The target was a DUF4258 domain-containing protein from Pseudomonadota.

Target sequence: MFCRRFERQVHVTRHARERMLERNISEAQLVELLETGDTRFKDDTRLWIAKAFPKRTDNLVCAAVVLEDLLVVKTVMHHFDWEAMP

Starting minibinder sequence: SLKKLPPALRAHYLIEQTLDYFMFSIDPPSGKKSLSDAENAGLDRVEALLERLFKEAMAKHAKSPYAADFPKLEAEFLKAREKRRKQRAAQQQ

The predicted pose of the binder on its target:
């Protein structure tokens, strides 16, 4: 799995994969999220990427991501709300 | 939006994304050995927020069908809080 936006191979952690399965988030949706989602950086390497998907009803889907040699997806959330971020 | 969810689910997802923020933030940035004083002060506030959110959720939603989730999330929080305390103690040696 490759993300063109960040020029990196994507590594999905076991935790993130478990969350995707629980929340019915496909790899295709994850790729679309990473390539087109709105970003908010914590620092140079850590960010959240979120978007709404038209056929879902759970508000935003969000990936917490670390940009290392790989794009590491640490977790995937749904019912995510930017205004509730600390 | 979260306000369309039943209150117990709203509490669950608020806790989850706040906990993710905490867990994501306790590790230093790449190339750094520790967090700054400002970053640690911010994490003290987030830690206190999480403690309050768990206390309120467990008090208000104990009879909810979603109540079983709060102890699981709290176990993750306590593990992350302990990791943070160990990191800070090691950095002060």
């Amino acid at each position: 799995m490759f993300c063109r936006r960040f020029e990196r191979q994507v590594h999905v952690t076991r935790h993130a994969r478990e969350r995707m399965l629980e929340r019915n988030i496909s790899e295709a949706q994850l790729v679309e999220l990473l390539e087109t989602g709105d970003t908010r950086f914590k620092d140079d390497t850590r960010l959240w990427i979120a978007k709404a998907f038209p056929k879902r009803t759970d508000n935003l889907v969000c990936a917490a991501v670390v940009l290392e040699d790989l794009l590491v997806v640490k977790t995937v959330m749904h019912h995510f709300d930017w205004e509730a971020m600390p | 939006s979260l306000k369309k969810l039943p209150p117990a689910l709203r509490a669950h997802y608020l806790i989850e994304q706040t906990l993710d923020y905490f867990m994501f933030s306790i590790d230093p940035p790449s190339g750094k050995k520790s967090l700054s004083d400002a970053e640690n002060a911010g994490l003290d506030r987030v830690e206190a927020l999480l403690e309050r959110l768990f206390k309120e959720a467990m008090a208000k939603h104990a009879k909810s069908p979603y109540a079983a989730d709060f102890p699981k999330l709290e176990a993750e929080f306590l593990k992350a809080r302990e990791k943070r305390r160990k990191q800070r103690a090691a950095q002060q040696q």

All structures and binding changes described here came from a computational model, and none was measured.

## Variant 1: p.Ser25Gln

With p.Ser25Gln, the binder was predicted to grip the target less well than the starting design, which remained the current lead. Ser25, in the binder's first helix, hydrogen-bonded to target Lys42. Glutamine kept that bond and also reached target Trp48, so the contacts alone did not explain the loss.

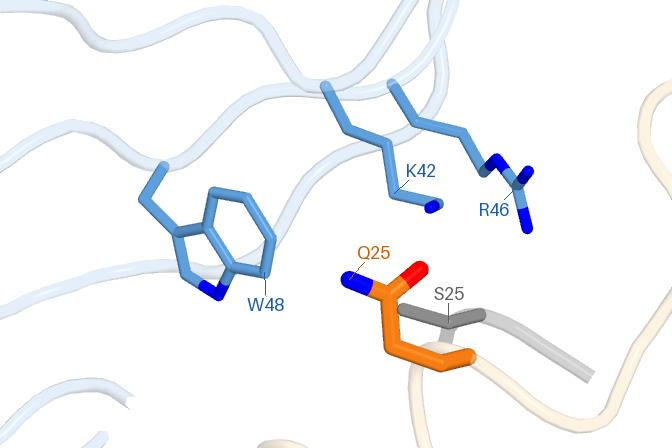
Close-up of p.Ser25Gln, with the old side chain gray, the new one orange, and target Lys42, Arg46 and Trp48 blue. These views use one predicted model apiece and draw its polar contacts as dashes; the description keeps to bonds found in a majority of the models.

## Variant 2: p.Glu16Ser

The p.Glu16Ser variant seemed, in the model, to bind about as strongly as the current lead and was not kept. At this first-helix position, a salt bridge to target Arg23 became a hydrogen bond, while other binder residues gained and lost contacts. The negative charge appeared dispensable.

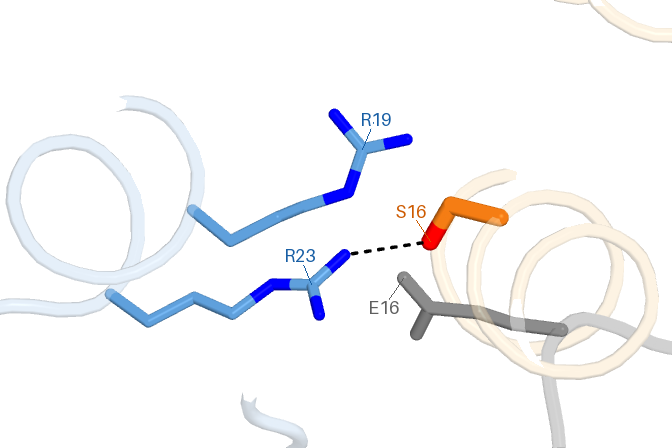
The p.Glu16Ser substitution beside target Arg19 and Arg23.

## Variant 3: p.Ser25Glu

When p.Ser25Glu was introduced into the current lead, predicted binding declined. Glutamate replaced serine's hydrogen bond to target Lys42 with a salt bridge. Such a pairing need not repay the cost of immobilizing a long polar side chain and stripping away its water, a cost that glutamine may also have faced.

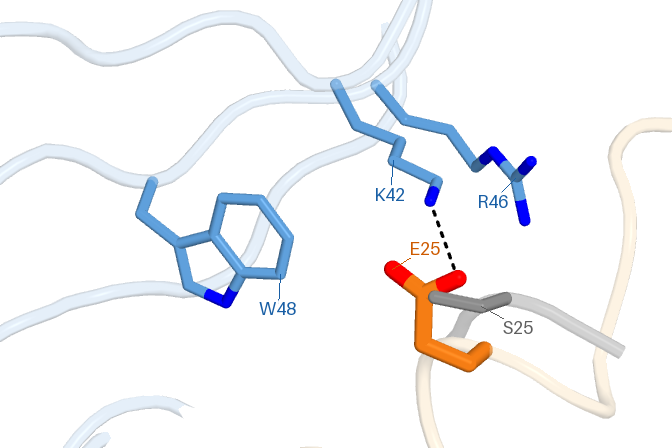
The p.Ser25Glu substitution with target Lys42, Arg46 and Trp48.

## Variant 4: p.Phe24Ala

As I read the prediction, p.Phe24Ala was a loss for binding. Phe24, in the binder's first helix, nestled against target strand residues Arg46 to Trp48 and Ala64 to Val66, and its backbone hydrogen-bonded to Arg46. Alanine only grazed the target, probably leaving this largely nonpolar patch uncovered.

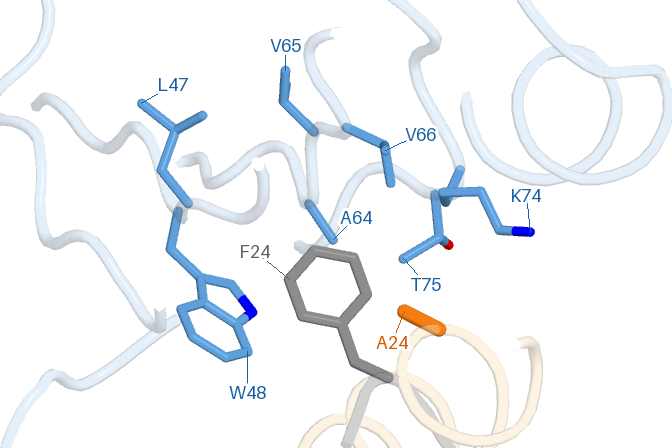
The p.Phe24Ala substitution among target residues including Leu47, Trp48, Ala64 and Val66.

## Variant 5: p.Ala48Val and p.Ala57Gly

The computed affinity with p.Ala48Val and p.Ala57Gly roughly equaled that of the current lead, and neither was carried forward. Both positions lay in the binder's second helix and had no persistent contact with the target before or after, consistent with the neutral result.

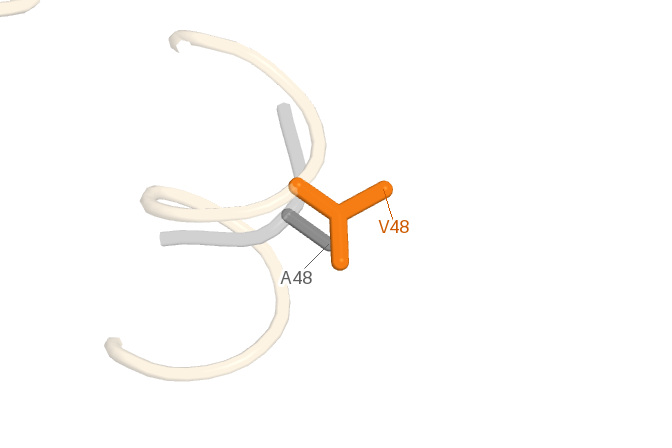
The p.Ala48Val substitution, with no target residue near enough to draw.

## Variant 6: p.Ser1Leu

With p.Ser1Leu, the binder's modelled grip weakened. Serine at its amino terminus only brushed target Asn59, and leucine brushed both Asn59 and Asp81. Such faint contacts offered no clear explanation.

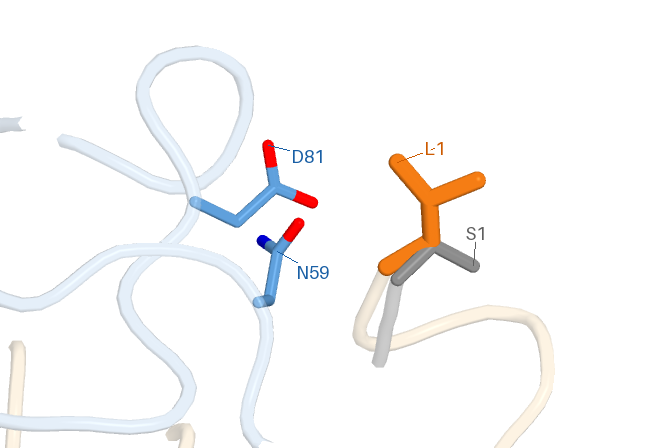
The p.Ser1Leu substitution near target Asn59 and Asp81.

## Variant 7: p.Tyr21Met

The p.Tyr21Met variant appeared in the prediction to bind far less strongly than the current lead. Tyr21, in the binder's first helix, rested against target Trp48, Met85 and Pro86, and methionine kept the same neighbors. The difference may have lain in the quality of packing, since a flat, rigid ring can fit against tryptophan and proline better than a flexible chain.

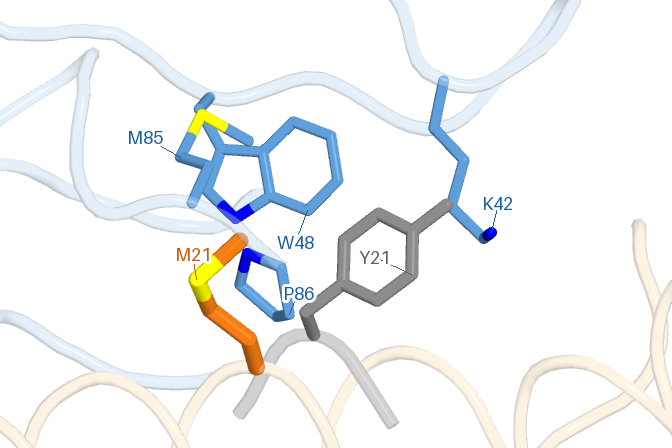
The p.Tyr21Met substitution with target Lys42, Trp48, Met85 and Pro86.

## Variant 8: p.Asp20Glu

When p.Asp20Glu was introduced, predicted binding improved, and this variant became the current lead. Asp20, in the binder's first helix, had hydrogen-bonded to target Trp48 and touched Met77. Glutamate gave up the Trp48 bond but hydrogen-bonded to target His15 and Thr75, formed salt bridges with Arg19 and Arg23, and lay against Thr75 and Met77.

The charge was unchanged, so the gain probably came from reach: an extra methylene let the carboxylate meet the target's helical arginines. Binder Asp27 also gained a salt bridge to target Lys74.

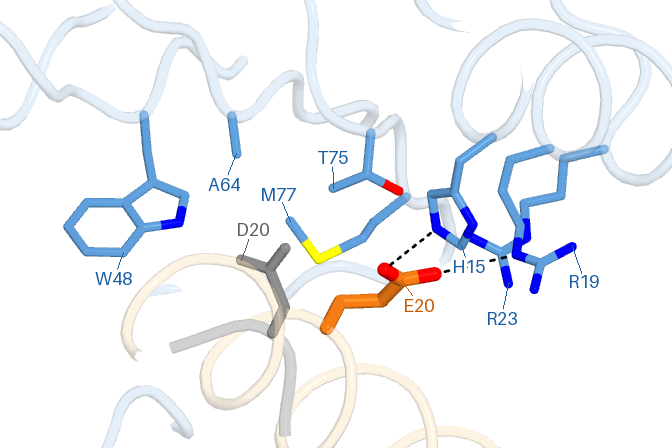
The p.Asp20Glu substitution among target residues including His15, Arg19, Arg23 and Thr75.

## Variant 9: p.Phe24Val

To my eye, p.Phe24Val was a loss for computed binding. In the current lead, binder Phe24 contacted target Arg46, Trp48, Ala64, Val65 and Lys74. Valine retained Trp48 and Ala64 and picked up Thr75, but lost the rest. Being hydrophobic was apparently not enough without the ring's size and shape.

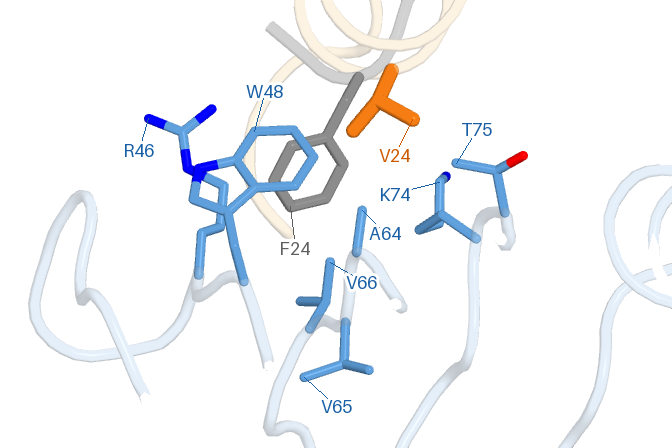
The p.Phe24Val substitution among target residues including Trp48, Ala64 and Thr75.

## Variant 10: p.Phe24Asn

The predicted affinity conferred by p.Phe24Asn trailed far behind that of the current lead. Asparagine merely skimmed target Trp48, Ala64 and Lys74, and the salt bridge from binder Asp27 to target Lys74 disappeared. A small polar amide was presumably a poor match for the surface that phenylalanine had covered.

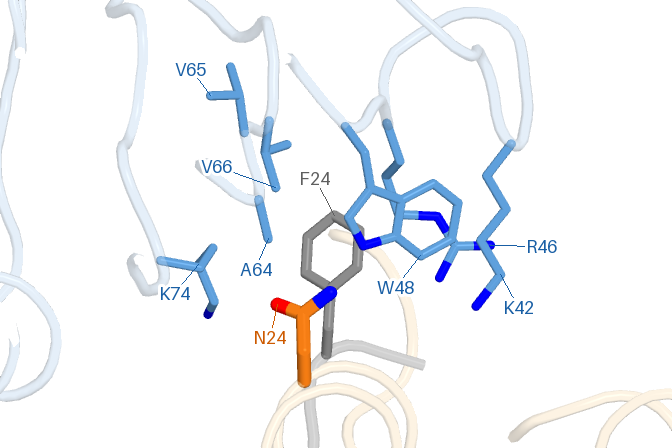
The p.Phe24Asn substitution among target residues including Trp48, Ala64 and Lys74.

## Variant 11: p.Ser30Pro

With p.Ser30Pro, the binder was predicted to grip the target better, and the substitution joined p.Asp20Glu in the current lead. Ser30, in a binder loop, had touched only target Glu68, whereas proline also met Thr45 and Val66. Its ring may have helped both by adding nonpolar contact and by stiffening the loop.

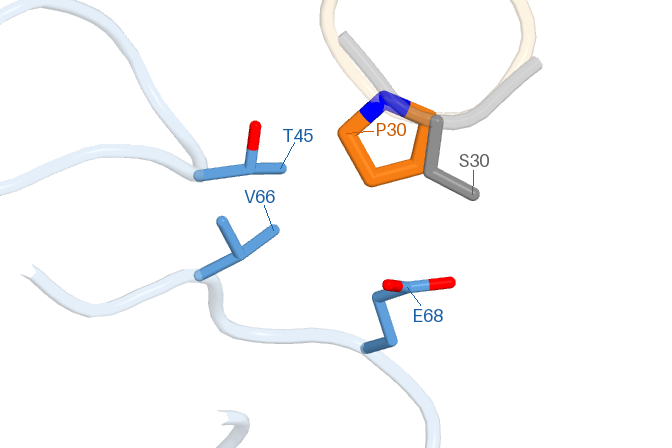
The p.Ser30Pro substitution with target Thr45, Val66 and Glu68.

## Variant 12: p.Glu39Phe

In the model, the p.Glu39Phe variant seemed to bind much more weakly than the current lead. Glu39, in the binder's second helix, formed a salt bridge with target Arg46 while sitting near the similarly charged target Asp43. Phenylalanine scarcely reached Arg46. Losing the bridge likely outweighed any relief from repulsion, and the ring found little to lie against.

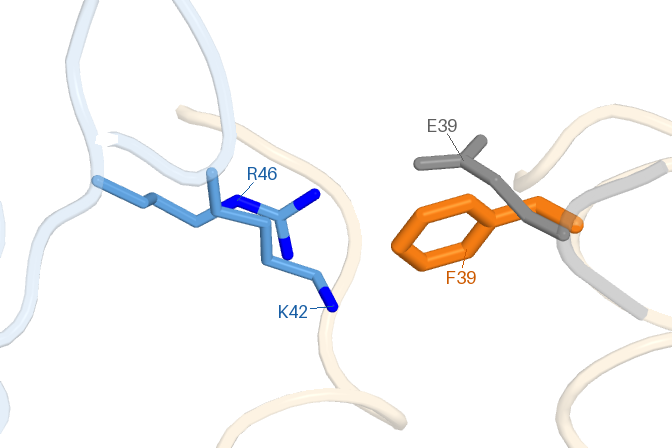
The p.Glu39Phe substitution near target Lys42 and Arg46.

## Variant 13: p.Phe24Leu and p.Glu76Tyr

When p.Phe24Leu and p.Glu76Tyr entered the current lead together, computed binding declined sharply. Leucine stayed against target Arg46 and Trp48, adding a backbone hydrogen bond to Arg46, but lost Ala64, Val65 and Lys74. In the binder's third helix, tyrosine gave up Glu76's salt bridge to target Arg19 and found no lasting partner.

Binder Glu20 and Asp27 also lost their bridges to target Arg23 and Lys74, respectively. This variant alone could not divide the blame between its substitutions.

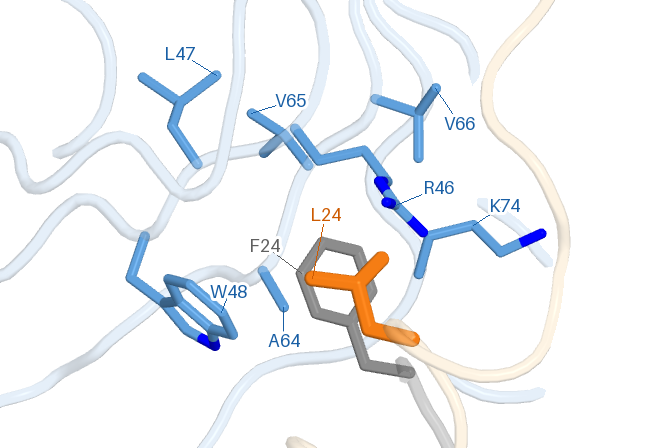
The p.Phe24Leu substitution among target residues including Arg46, Trp48, Ala64 and Lys74.

## Variant 14: p.Lys79Ala

As I saw it, p.Lys79Ala was a non-event for predicted binding, and the current lead stayed unchanged. Neither side chain at this third-helix position consistently touched the target. Binder Leu5 lost contact with target His79, at no evident cost.

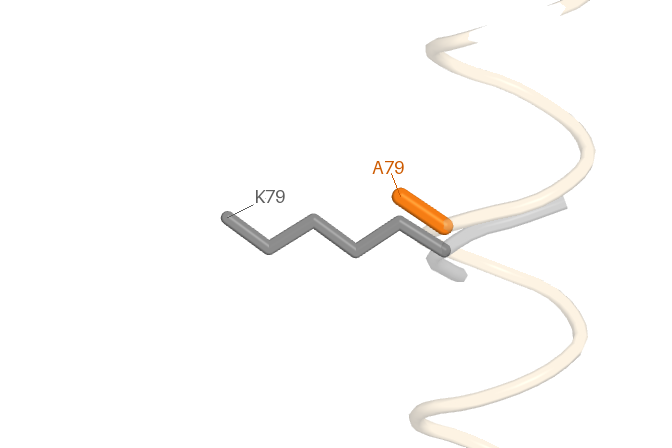
The p.Lys79Ala substitution, with no target residue close enough to show.

## Variant 15: p.Glu16Asp

The modelled affinity conferred by p.Glu16Asp approximately matched that of the current lead, so glutamate stayed. Aspartate preserved the salt bridge to target Arg23 despite its shorter reach. Together with the earlier serine variant, this suggested a position tolerant of different polar side chains.

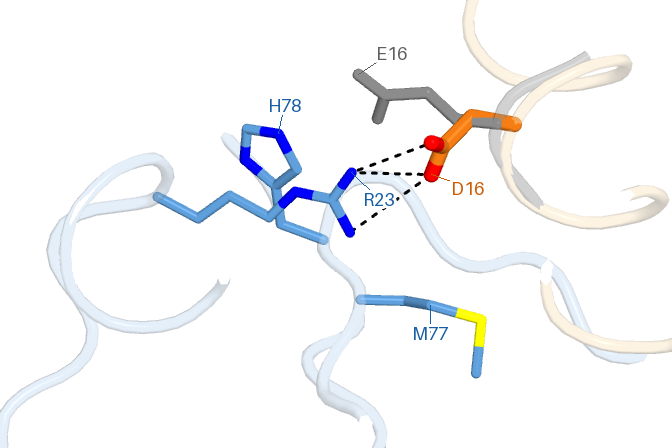
The p.Glu16Asp substitution with target Arg23, Met77 and His78.

## Variant 16: p.Tyr13Ala and p.Ser25Met

With p.Tyr13Ala and p.Ser25Met, the binder's predicted grip strengthened, and both were carried into the current lead. In the first helix, Ala13 kept tyrosine's contact with target His79 but lost His78, while binder Leu9 gained contact with His79. Binder Met25 exchanged serine's hydrogen bond for packing against target Lys42 and Trp48.

Glutamine had reached those same residues and fared worse, so a long side chain here may have needed to be nonpolar. Neither substitution was tested alone, however, so the credit belonged to the pair.

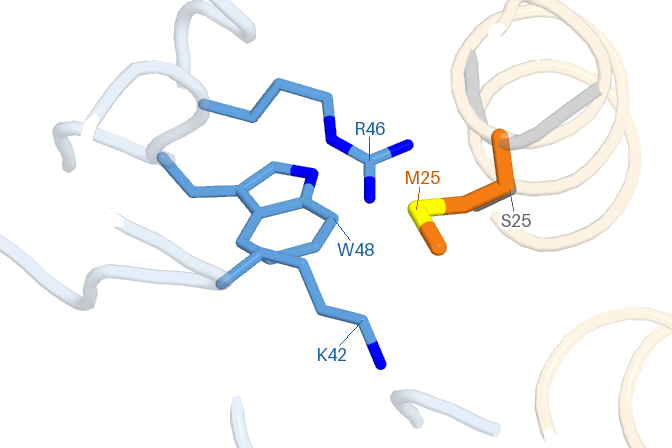
The p.Ser25Met substitution with target Lys42, Arg46 and Trp48.

## Variant 17: p.Glu20Phe and p.Phe24His

The variant combining p.Glu20Phe and p.Phe24His appeared, by prediction, to bind far less strongly than the current lead. Binder Phe20 spread across a broad target surface including Trp48, Met77 and Phe80, but forfeited glutamate's hydrogen bonds and salt bridges. Binder His24 retained much of the former ring's packing and hydrogen-bonded to target Lys74 and the backbone of Leu47 and Val65.

Plentiful contacts thus did not guarantee a favorable result. The lost polar network, the burial of a polar histidine, or both could have been responsible.

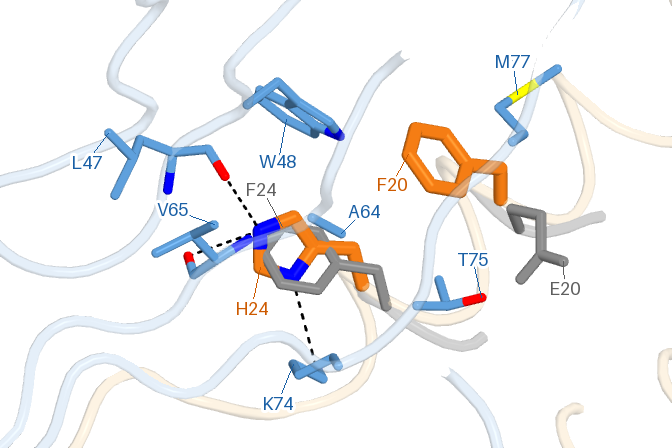
The p.Glu20Phe and p.Phe24His substitutions among target residues including Leu47, Trp48, Val65, Lys74 and Met77.

## Variant 18: p.Glu76Arg

When p.Glu76Arg was introduced, predicted binding held about steady, and the substitution was not kept. Reversing the charge broke the salt bridge to target Arg19 and placed arginine near the positive Arg19 and Arg23, but a new bridge to target Glu22 may have compensated.

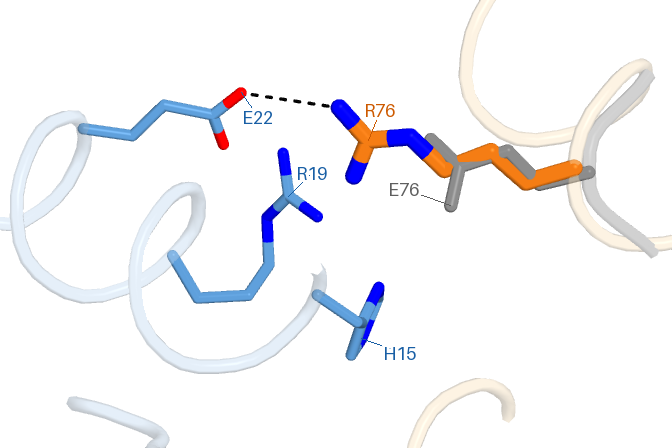
The p.Glu76Arg substitution with target His15, Arg19 and Glu22.

## The final design

The best design carried p.Tyr13Ala, p.Asp20Glu, p.Ser25Met and p.Ser30Pro. It was predicted to bind far better than the starting design, with a confidently modelled interface.

Final sequence: SLKKLPPALRAHALIEQTLEYFMFMIDPPPGKKSLSDAENAGLDRVEALLERLFKEAMAKHAKSPYAADFPKLEAEFLKAREKRRKQRAAQQQ

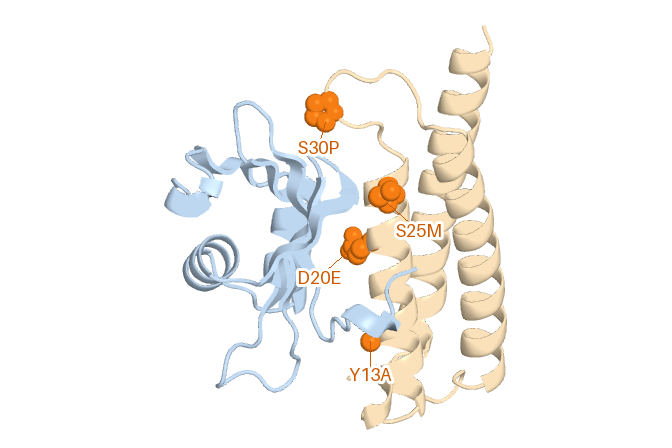
The whole final complex, with the target pale blue, the binder pale orange, and side chains differing from the start as orange spheres.

The predictions favored a first helix combining aromatic packing with a well-placed acid. On the binder, that meant tyrosine at 21 against target Trp48, Met85 and Pro86, phenylalanine at 24 across the target's strands, and glutamate at 20 reaching target His15, Arg19, Arg23 and Thr75. They also favored binder Pro30 against target Thr45 and Val66, binder Glu39 paired with target Arg46, and the binder combination of Ala13 and Met25.

Binder positions 16, 48, 57 and 79 tolerated the substitutions tried, and 76 accepted arginine. The predictions argued against smaller or polar side chains at binder position 24, methionine at 21, long polar residues at 25, leucine at 1 and phenylalanine at 39. Phenylalanine at 20 and tyrosine at 76 also warranted caution, although each was tested only alongside a change to binder Phe24.